# Design review: a minibinder against inorganic pyrophosphatase

The target is inorganic pyrophosphatase.

Target sequence: MQANDIPTGKDAPDKVNVFVEIPQGGSIKYEVDEETGALFVDRFLYTAMNYPFNYGFVCGTKGEDDDPLDIMILSSQPVQAGVILPSQPIGLLEMKDEGGIDTKIIAVPSAKIDPVFGQIKDVKDLPQVVRDKIKHFFDHMKELEPGKWVKTGEWKGSKEAREVISTAMKSNKK

Starting binder: GRRSAADDAEDARIIAAFREFIEQLAQEYRREKDPEARADLRRLMEFFERQFREYLEEVARRQ

Predicted structure:
Amino acid sequence: MQANDIPTGKDAPDKVNVFVEIPQGGSIKYEVDEETGALFVDRFLYTAMNYPFNYGFVCGTKGEDDDPLDIMILSSQPVQAGVILPSQPIGLLEMKDEGGIDTKIIAVPSAKIDPVFGQIKDVKDLPQVVRDKIKHFFDHMKELEPGKWVKTGEWKGSKEAREVISTAMKSNKK
Amino acid sequence: GRRSAADDAEDARIIAAFREFIEQLAQEYRREKDPEARADLRRLMEFFERQFREYLEEVARRQ
């Protein structure tokens, strides 16, 4: 299948291929099915909230839970689900949910694709209102789902994000 | 110096993209009635205006 076979990219971890599962503004949680590689509807969000930015996974990575690394991509326009978006990591948001540690990579599209957002180098450079919106979304998105919860923690910069991605790339190749 | 026409065209494209995006934020700000939402939009405009100014300074240094 196409989505599961896409590498992180030759310039990883500085530039990474992201499979977009959920467009900015979406309220449907899509996920790639490991067996078929097809994009499935996992569920409709229970809250009235929408994803504040595009969301998906870093291709060619495997975290400790055997799933690819999750990533949110801040862009000037929504990006369609089911496409590959070359991106630049700018940081990460630490968090936990009912299943344990659940760190999210934060990125922007490559500057060639999004020349405005692509100029952002690190989450610390983002306005606080943007960081607060992202934390608020994750802290509350599972609030109405029985037995599910999220608690966000600290922001880390682009160096830490690249290190996490590099580790997950090595884990995937083993 | 030895800047190519392609380099100048790329700079122009990026400058146009910044202006267009900031104008979109300004239009949203003019339409927004909620004071907290307006304050958030103003902070976003200030951020991208700063990013744009820094980009223009970078372009000037590459002369």

All structures and binding outcomes here are computed predictions, untested by experiment.

## Round 1: F18→L

With F18→L, the binder ranks far worse than the starting design. F18, on the binder's first helix, rests against target V116 and Q119. Leucine is also hydrophobic, but it is smaller and lacks the flat ring, and the model cannot place the variant reliably. In this sequence, the ring's extra surface may help seat the helix.

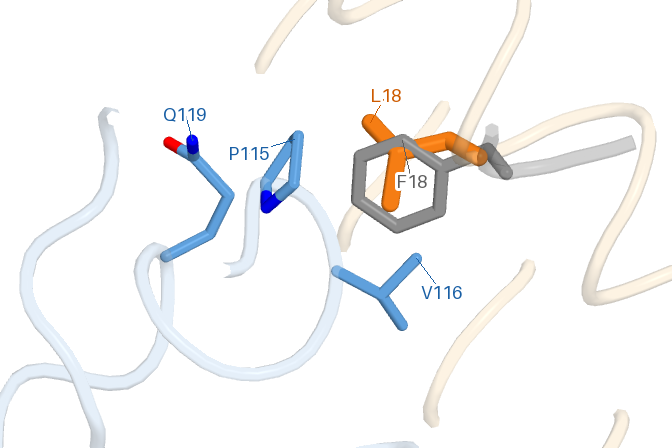
F18→L near target P115, V116 and Q119, with the old side chain in gray, the new one in orange and target residues in blue. The close-ups each come from a single predicted structure, whose polar contacts are dashed; the text follows the consensus of the predictions, so the two can differ.

## Round 2: Q51→A

Q51→A makes the starting design far less likely to bind, by the model. Q51, on the binder's second helix, only grazes target Q119, yet the alanine variant has no dependable docked position. Lost side-chain bulk may matter, but so light a contact does not explain so large a drop.

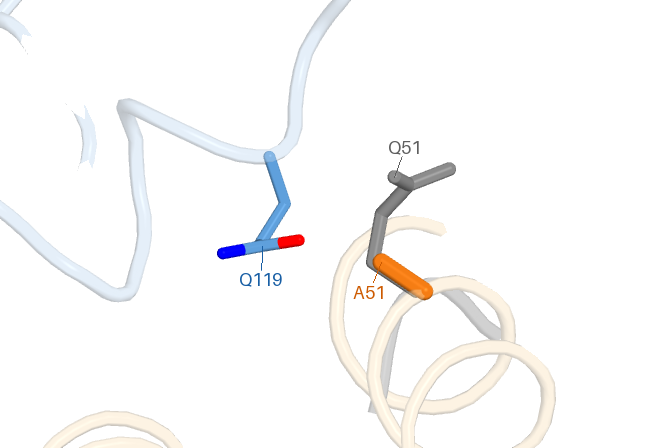
Q51→A beside target Q119.

## Round 3: F18→I

The swap F18→I ranks worse, and the starting design remains the current lead. Isoleucine branches close to the backbone and may cover target V116 and Q119 less well than phenylalanine does. The predicted complex is too uncertain to confirm this.

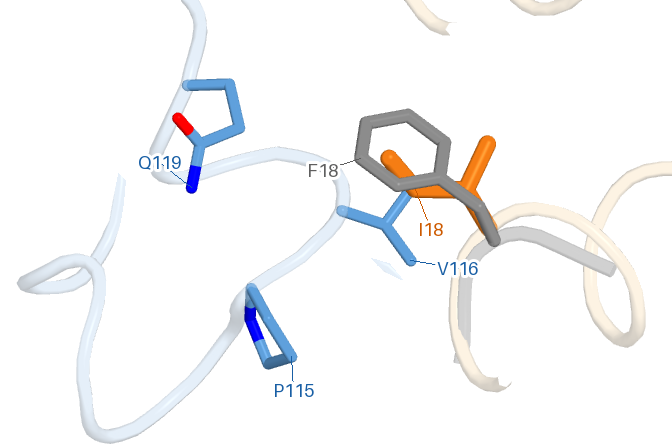
F18→I with target P115, V116 and Q119.

## Round 4: I14→T

I14→T ranks far better and becomes the current lead. This first-helix position lies against target P115 before and after the swap, so the contacts do not account for the gain. Threonine keeps isoleucine's branching in a smaller side chain with a hydroxyl, which could suit a spot partly exposed to water.

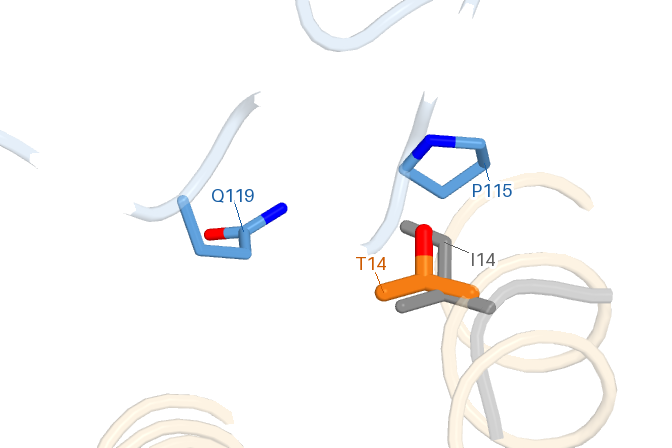
I14→T near target P115 and Q119.

## Round 5: F18→L, E20→A and Y55→K

Together, F18→L, E20→A and Y55→K rank worse than the current lead. Binder L18 still meets target V116 but no longer reaches Q119, and lysine gives up the packing that binder Y55 has on that same glutamine. Binder F47 also loses target L126, while position 20 makes no lasting contact in either form. Uncovering Q119 is a plausible cost, though no single swap can be blamed.

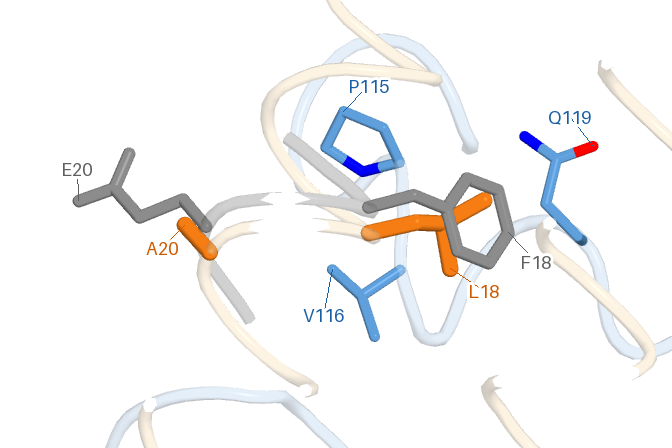
F18→L and E20→A, shown with target P115, V116 and Q119.

## Round 6: F18→L and E46→R

The model rates F18→L with E46→R far less likely to bind than the current lead. Leucine again keeps target V116 and loses Q119. E46→R reverses a charge on the binder's second helix, but neither side chain engages the target consistently, so the visible loss is at position 18.

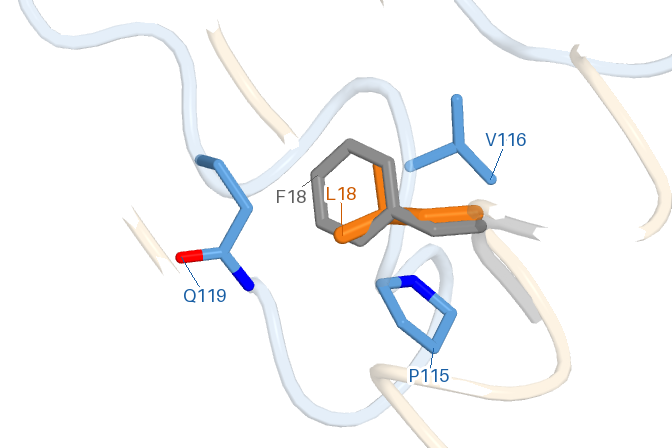
F18→L alongside target P115, V116 and Q119.

## Round 7: F18→L

F18→L alone, now in the binder carrying T14, ranks far worse. The contact with target V116 survives and the one with Q119 disappears. This isolates the swap: leucine is enough to harm this design, so the drops in rounds 5 and 6 need not come from the accompanying changes.

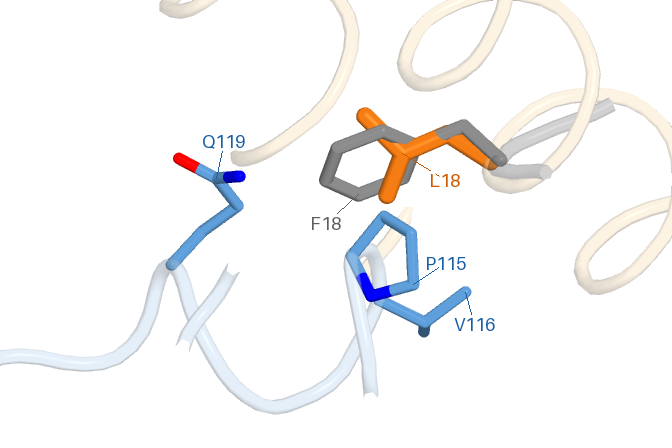
Target P115, V116 and Q119 around F18→L.

## Round 8: A17→L, F47→L and R50→K

Combining A17→L, F47→L and R50→K leaves the binder far less likely to bind, by the model. In the current lead, binder A17 sits against target P115, and binder F47 spans target I120, D125, L126 and P127. Binder R50 has no regular partner on the target. The variant cannot be docked with confidence. Leucine could be too large at 17 or too small at 47, but these effects are not separated.

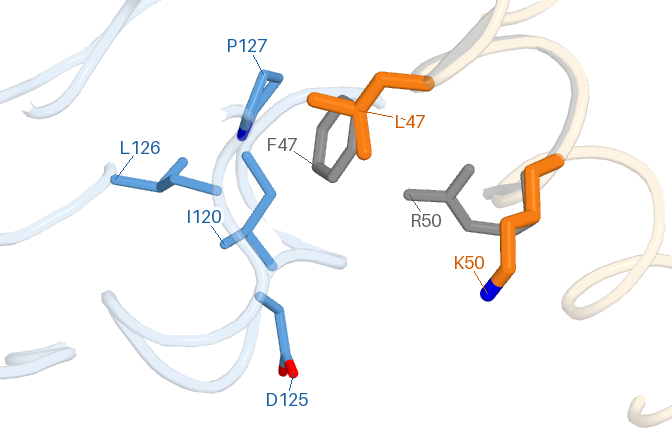
F47→L and R50→K, overlaid on the earlier design's pose, with target I120, D125, L126 and P127.

## Round 9: F48→A

F48→A ranks far worse than the current lead. From the binder's second helix, F48 presses against target V116 and F117, a hydrophobic patch well suited to an aromatic ring. Alanine leaves only a methyl group, and the model finds no convincing complex. The likely reading is that burying this ring anchors the binder.

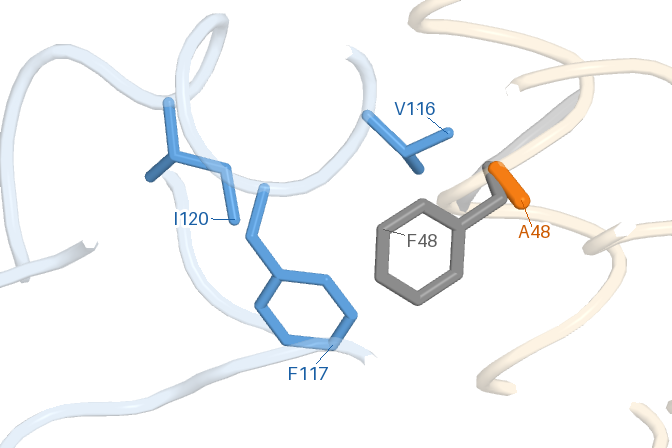
F48→A, superimposed on the earlier design's pose, with target V116, F117 and I120.

## Round 10: R43→E and Q51→I

With R43→E and Q51→I, the binder is more likely to bind, by the model, and both swaps enter the current lead. On the binder's second helix, R43 only brushes target V129. E43 lies against target P127 and V129 and hydrogen-bonds to the backbone of Q128 and V129, as suits a carboxylate, which can accept bonds from backbone NH groups. Binder I51, like the glutamine before it, just reaches target Q119. The new contacts are at 43, but either swap could supply the gain.

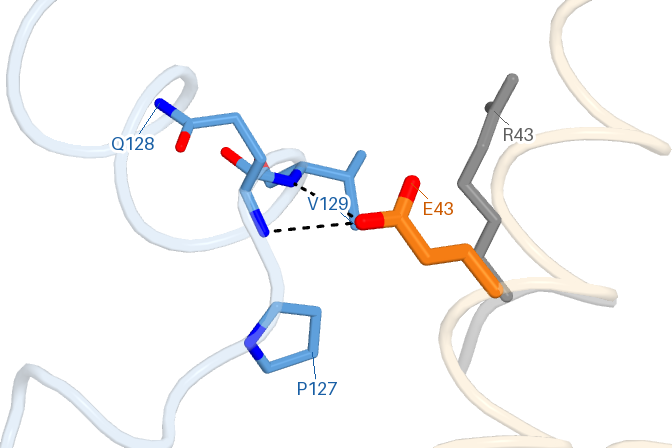
R43→E beside target P127, Q128 and V129.

## Round 11: F18→Y and E43→P

The pair F18→Y and E43→P ranks far worse. Binder Y18 preserves the packing on target V116 and Q119 and adds a hydrogen bond to the V116 backbone. Binder P43 still touches target V129 but loses P127 and the backbone hydrogen bonds. Proline also tends to disrupt helices, making it the likelier culprit, although the tyrosine is not tested alone.

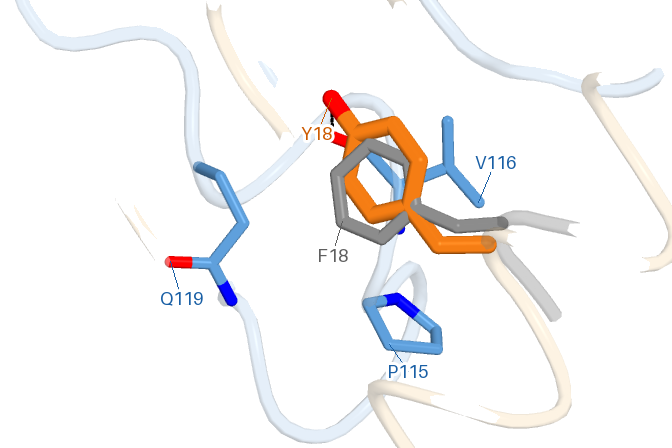
F18→Y near target P115, V116 and Q119.

## Round 12: F18→L, F21→Y and L44→I

The set F18→L, F21→Y and L44→I ranks better and is carried forward as the current lead. Binder L18 loses target Q119, as before. Y21, on the binder's first helix, keeps the ring's contacts with target S76, V116 and F117. I44, on the second, holds target V129 and adds V130.

A swap that hurts on its own is thus part of an improvement. Y21 or I44 may compensate for the leucine, or shift the fit so that a smaller residue suffices at 18. The result supports the combination without showing which member helps.

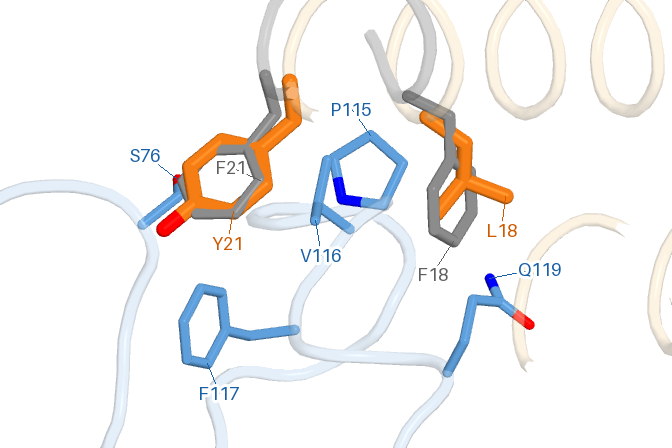
F21→Y and F18→L with target S76, P115, V116, F117 and Q119.

## Round 13: E43→N, F48→D and I51→N

By the model, E43→N, F48→D and I51→N make binding far less likely. In the current lead, binder F48 contacts target V116, F117 and I120, while binder I51 rests on target Q119 and binder E43 bonds to the target's Q128 backbone. No trustworthy placement emerges for the variant. Burying a charged aspartate in the hydrophobic patch is probably costly, and the asparagines may add to the loss.

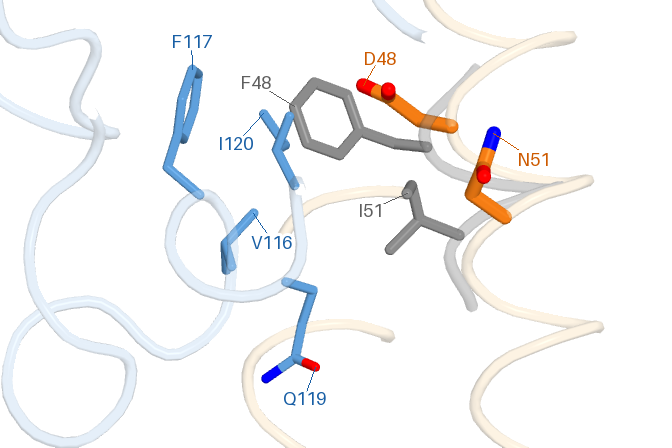
F48→D and I51→N, laid over the earlier design's pose, with target V116, F117, Q119 and I120.

## Round 14: T14→W and E43→H

T14→W with E43→H ranks far worse than the current lead. Tryptophan puts a large ring system where a compact threonine meets target P115. Histidine replaces the glutamate lying along target P127, Q128 and V129. Crowding at 14 is plausible, but the binder's position is too uncertain to assign a cause.

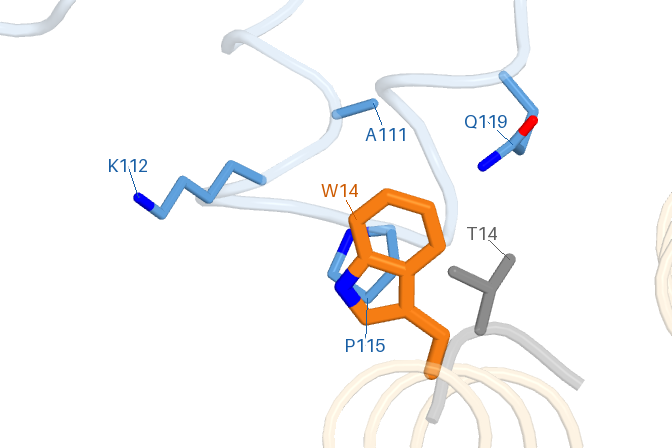
T14→W near target A111, K112, P115 and Q119.

## Round 15: E43→S

E43→S ranks about the same, and the current lead keeps its glutamate. Serine only skims target P127, giving up the packing on V129 and the hydrogen bond to the Q128 backbone. Those contacts therefore seem dispensable in this design, a reason for caution in crediting them with the gain in round 10.

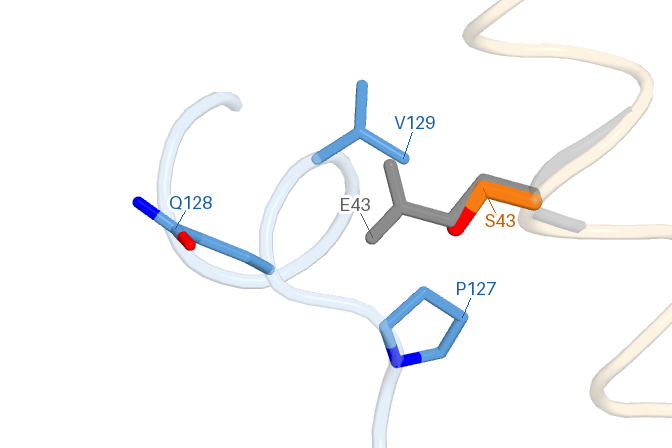
E43→S with target P127, Q128 and V129.

## Round 16: E43→R and F48→N

After E43→R and F48→N, the model finds the binder far less likely to bind. Arginine restores the starting residue near target V129, and asparagine offers a small polar amide to target V116, F117 and I120. The complex is no longer predicted reliably. Losing the F48 ring could be enough, as in round 9, though arginine may contribute.

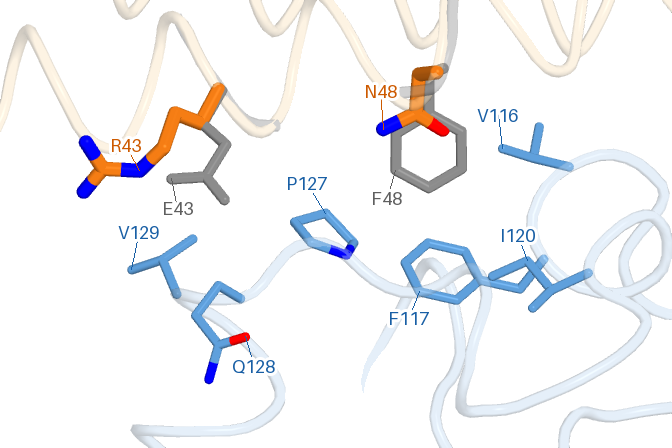
F48→N and E43→R, overlaid on the earlier design's pose, with target V116, F117, I120, P127, Q128 and V129.

## Round 17: E10→Q, L18→W and F47→S

A binder carrying E10→Q, L18→W and F47→S ranks far worse. Its S47 retains target P127 but loses I120, D125 and L126, and its Q10 drops a faint contact with target K112. Binder W18 covers target V116 and Q119 and hydrogen-bonds to the P115 backbone.

Elsewhere, binder Y21 leaves target S76, binder I44 trades target V130 for P127, and binder E43 gains packing on target Q128. These shifts suggest that the binder resettles, perhaps because of the missing ring at 47 or the added bulk at 18.

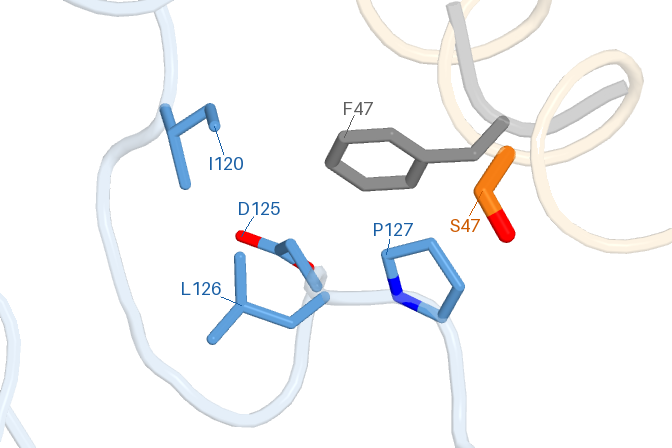
F47→S beside target I120, D125, L126 and P127.

## Round 18: D40→I, F48→V and I51→H

D40→I, F48→V and I51→H give a design that is far less likely to bind, by the model. In the current lead, binder D40 leans on target V129 and binder I51 on target Q119. The variant has no well-defined docking to compare. Valine keeps position 48 hydrophobic but is probably too short to span target V116, F117 and I120, although the other swaps cloud that inference.

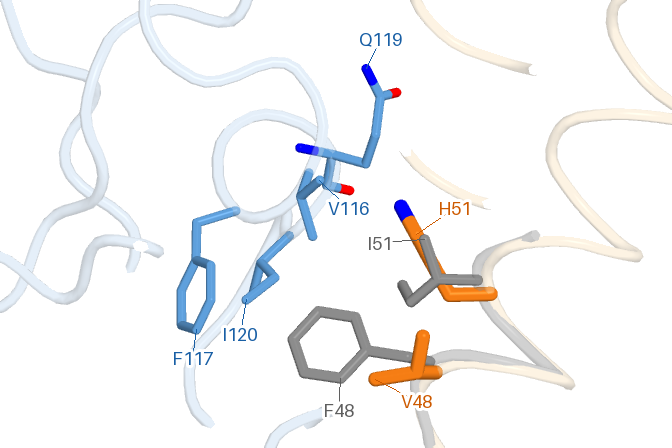
I51→H and F48→V, superimposed on the earlier design's pose, with target V116, F117, Q119 and I120.

## Round 19: E10→A, E43→D and F48→Y

With E10→A, E43→D and F48→Y, the design ranks far worse. Binder Y48 stays on target V116 and hydrogen-bonds to its backbone, but loses F117 and I120. Binder Y21 also comes away from target S76 and F117, while binder I44 picks up target P127. The binder's shorter D43 only grazes that proline, and its A10 no longer brushes target K112. Accommodating the new hydroxyl may pull the ring at 48 off its patch, though this swap is not isolated.

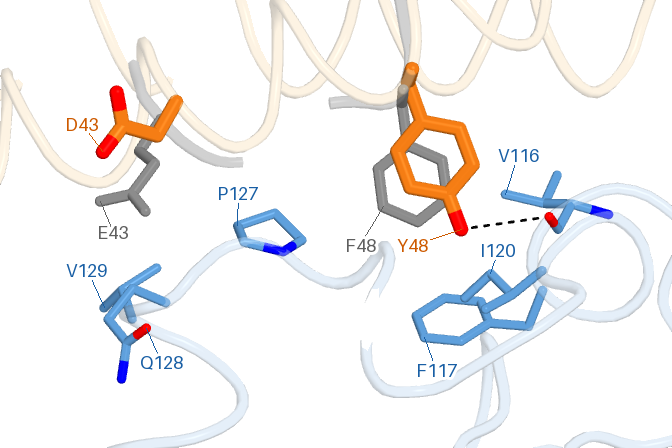
F48→Y and E43→D with target V116, F117, I120, P127, Q128 and V129.

## The final design

The best design overall is the one from round 12, carrying I14→T, F18→L, F21→Y, R43→E, L44→I and Q51→I. It ranks far better than the start, and its interface is predicted with confidence.

Final binder: GRRSAADDAEDARTIAALREYIEQLAQEYRREKDPEARADLREIMEFFERIFREYLEEVARRQ

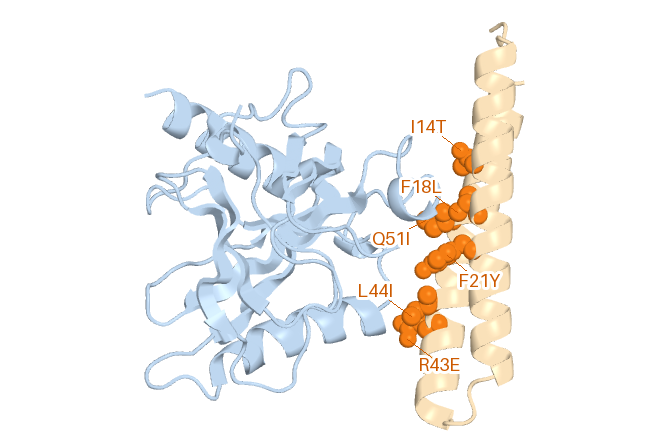
The whole final complex, with the target in pale blue, the binder in pale orange and side chains that differ from the start as orange spheres.

## What this target wants from a binder

The predictions favor aromatic packing across a largely hydrophobic surface. Binder F48 covers target V116, F117 and I120, binder F47 extends from target I120 to D125, L126 and P127, and binder Y21 meets target S76, V116 and F117. Every variant lacking F48 or F47 ranks far worse, though only F48 is tested alone.

Around these rings, the model prefers compact threonine to isoleucine at binder position 14, which joins A17 against target P115. Binder I44 against target V129 and V130, and binder I51 and Y55 against target Q119, complete the favored packing. Position 18 takes a hydrophobic side chain on target V116, with leucine succeeding only alongside Y21 and I44. Position 43 accepts glutamate or serine about equally.

The predictions argue against small or polar replacements at 47 and 48, against alanine at 51 and, less firmly, against bulky residues at 14 or 17 and proline at 43. They also discourage trading packing for hydrogen bonds: the variants that gain a backbone bond through Y18, W18 or Y48 all lose packing somewhere, and all rank far worse.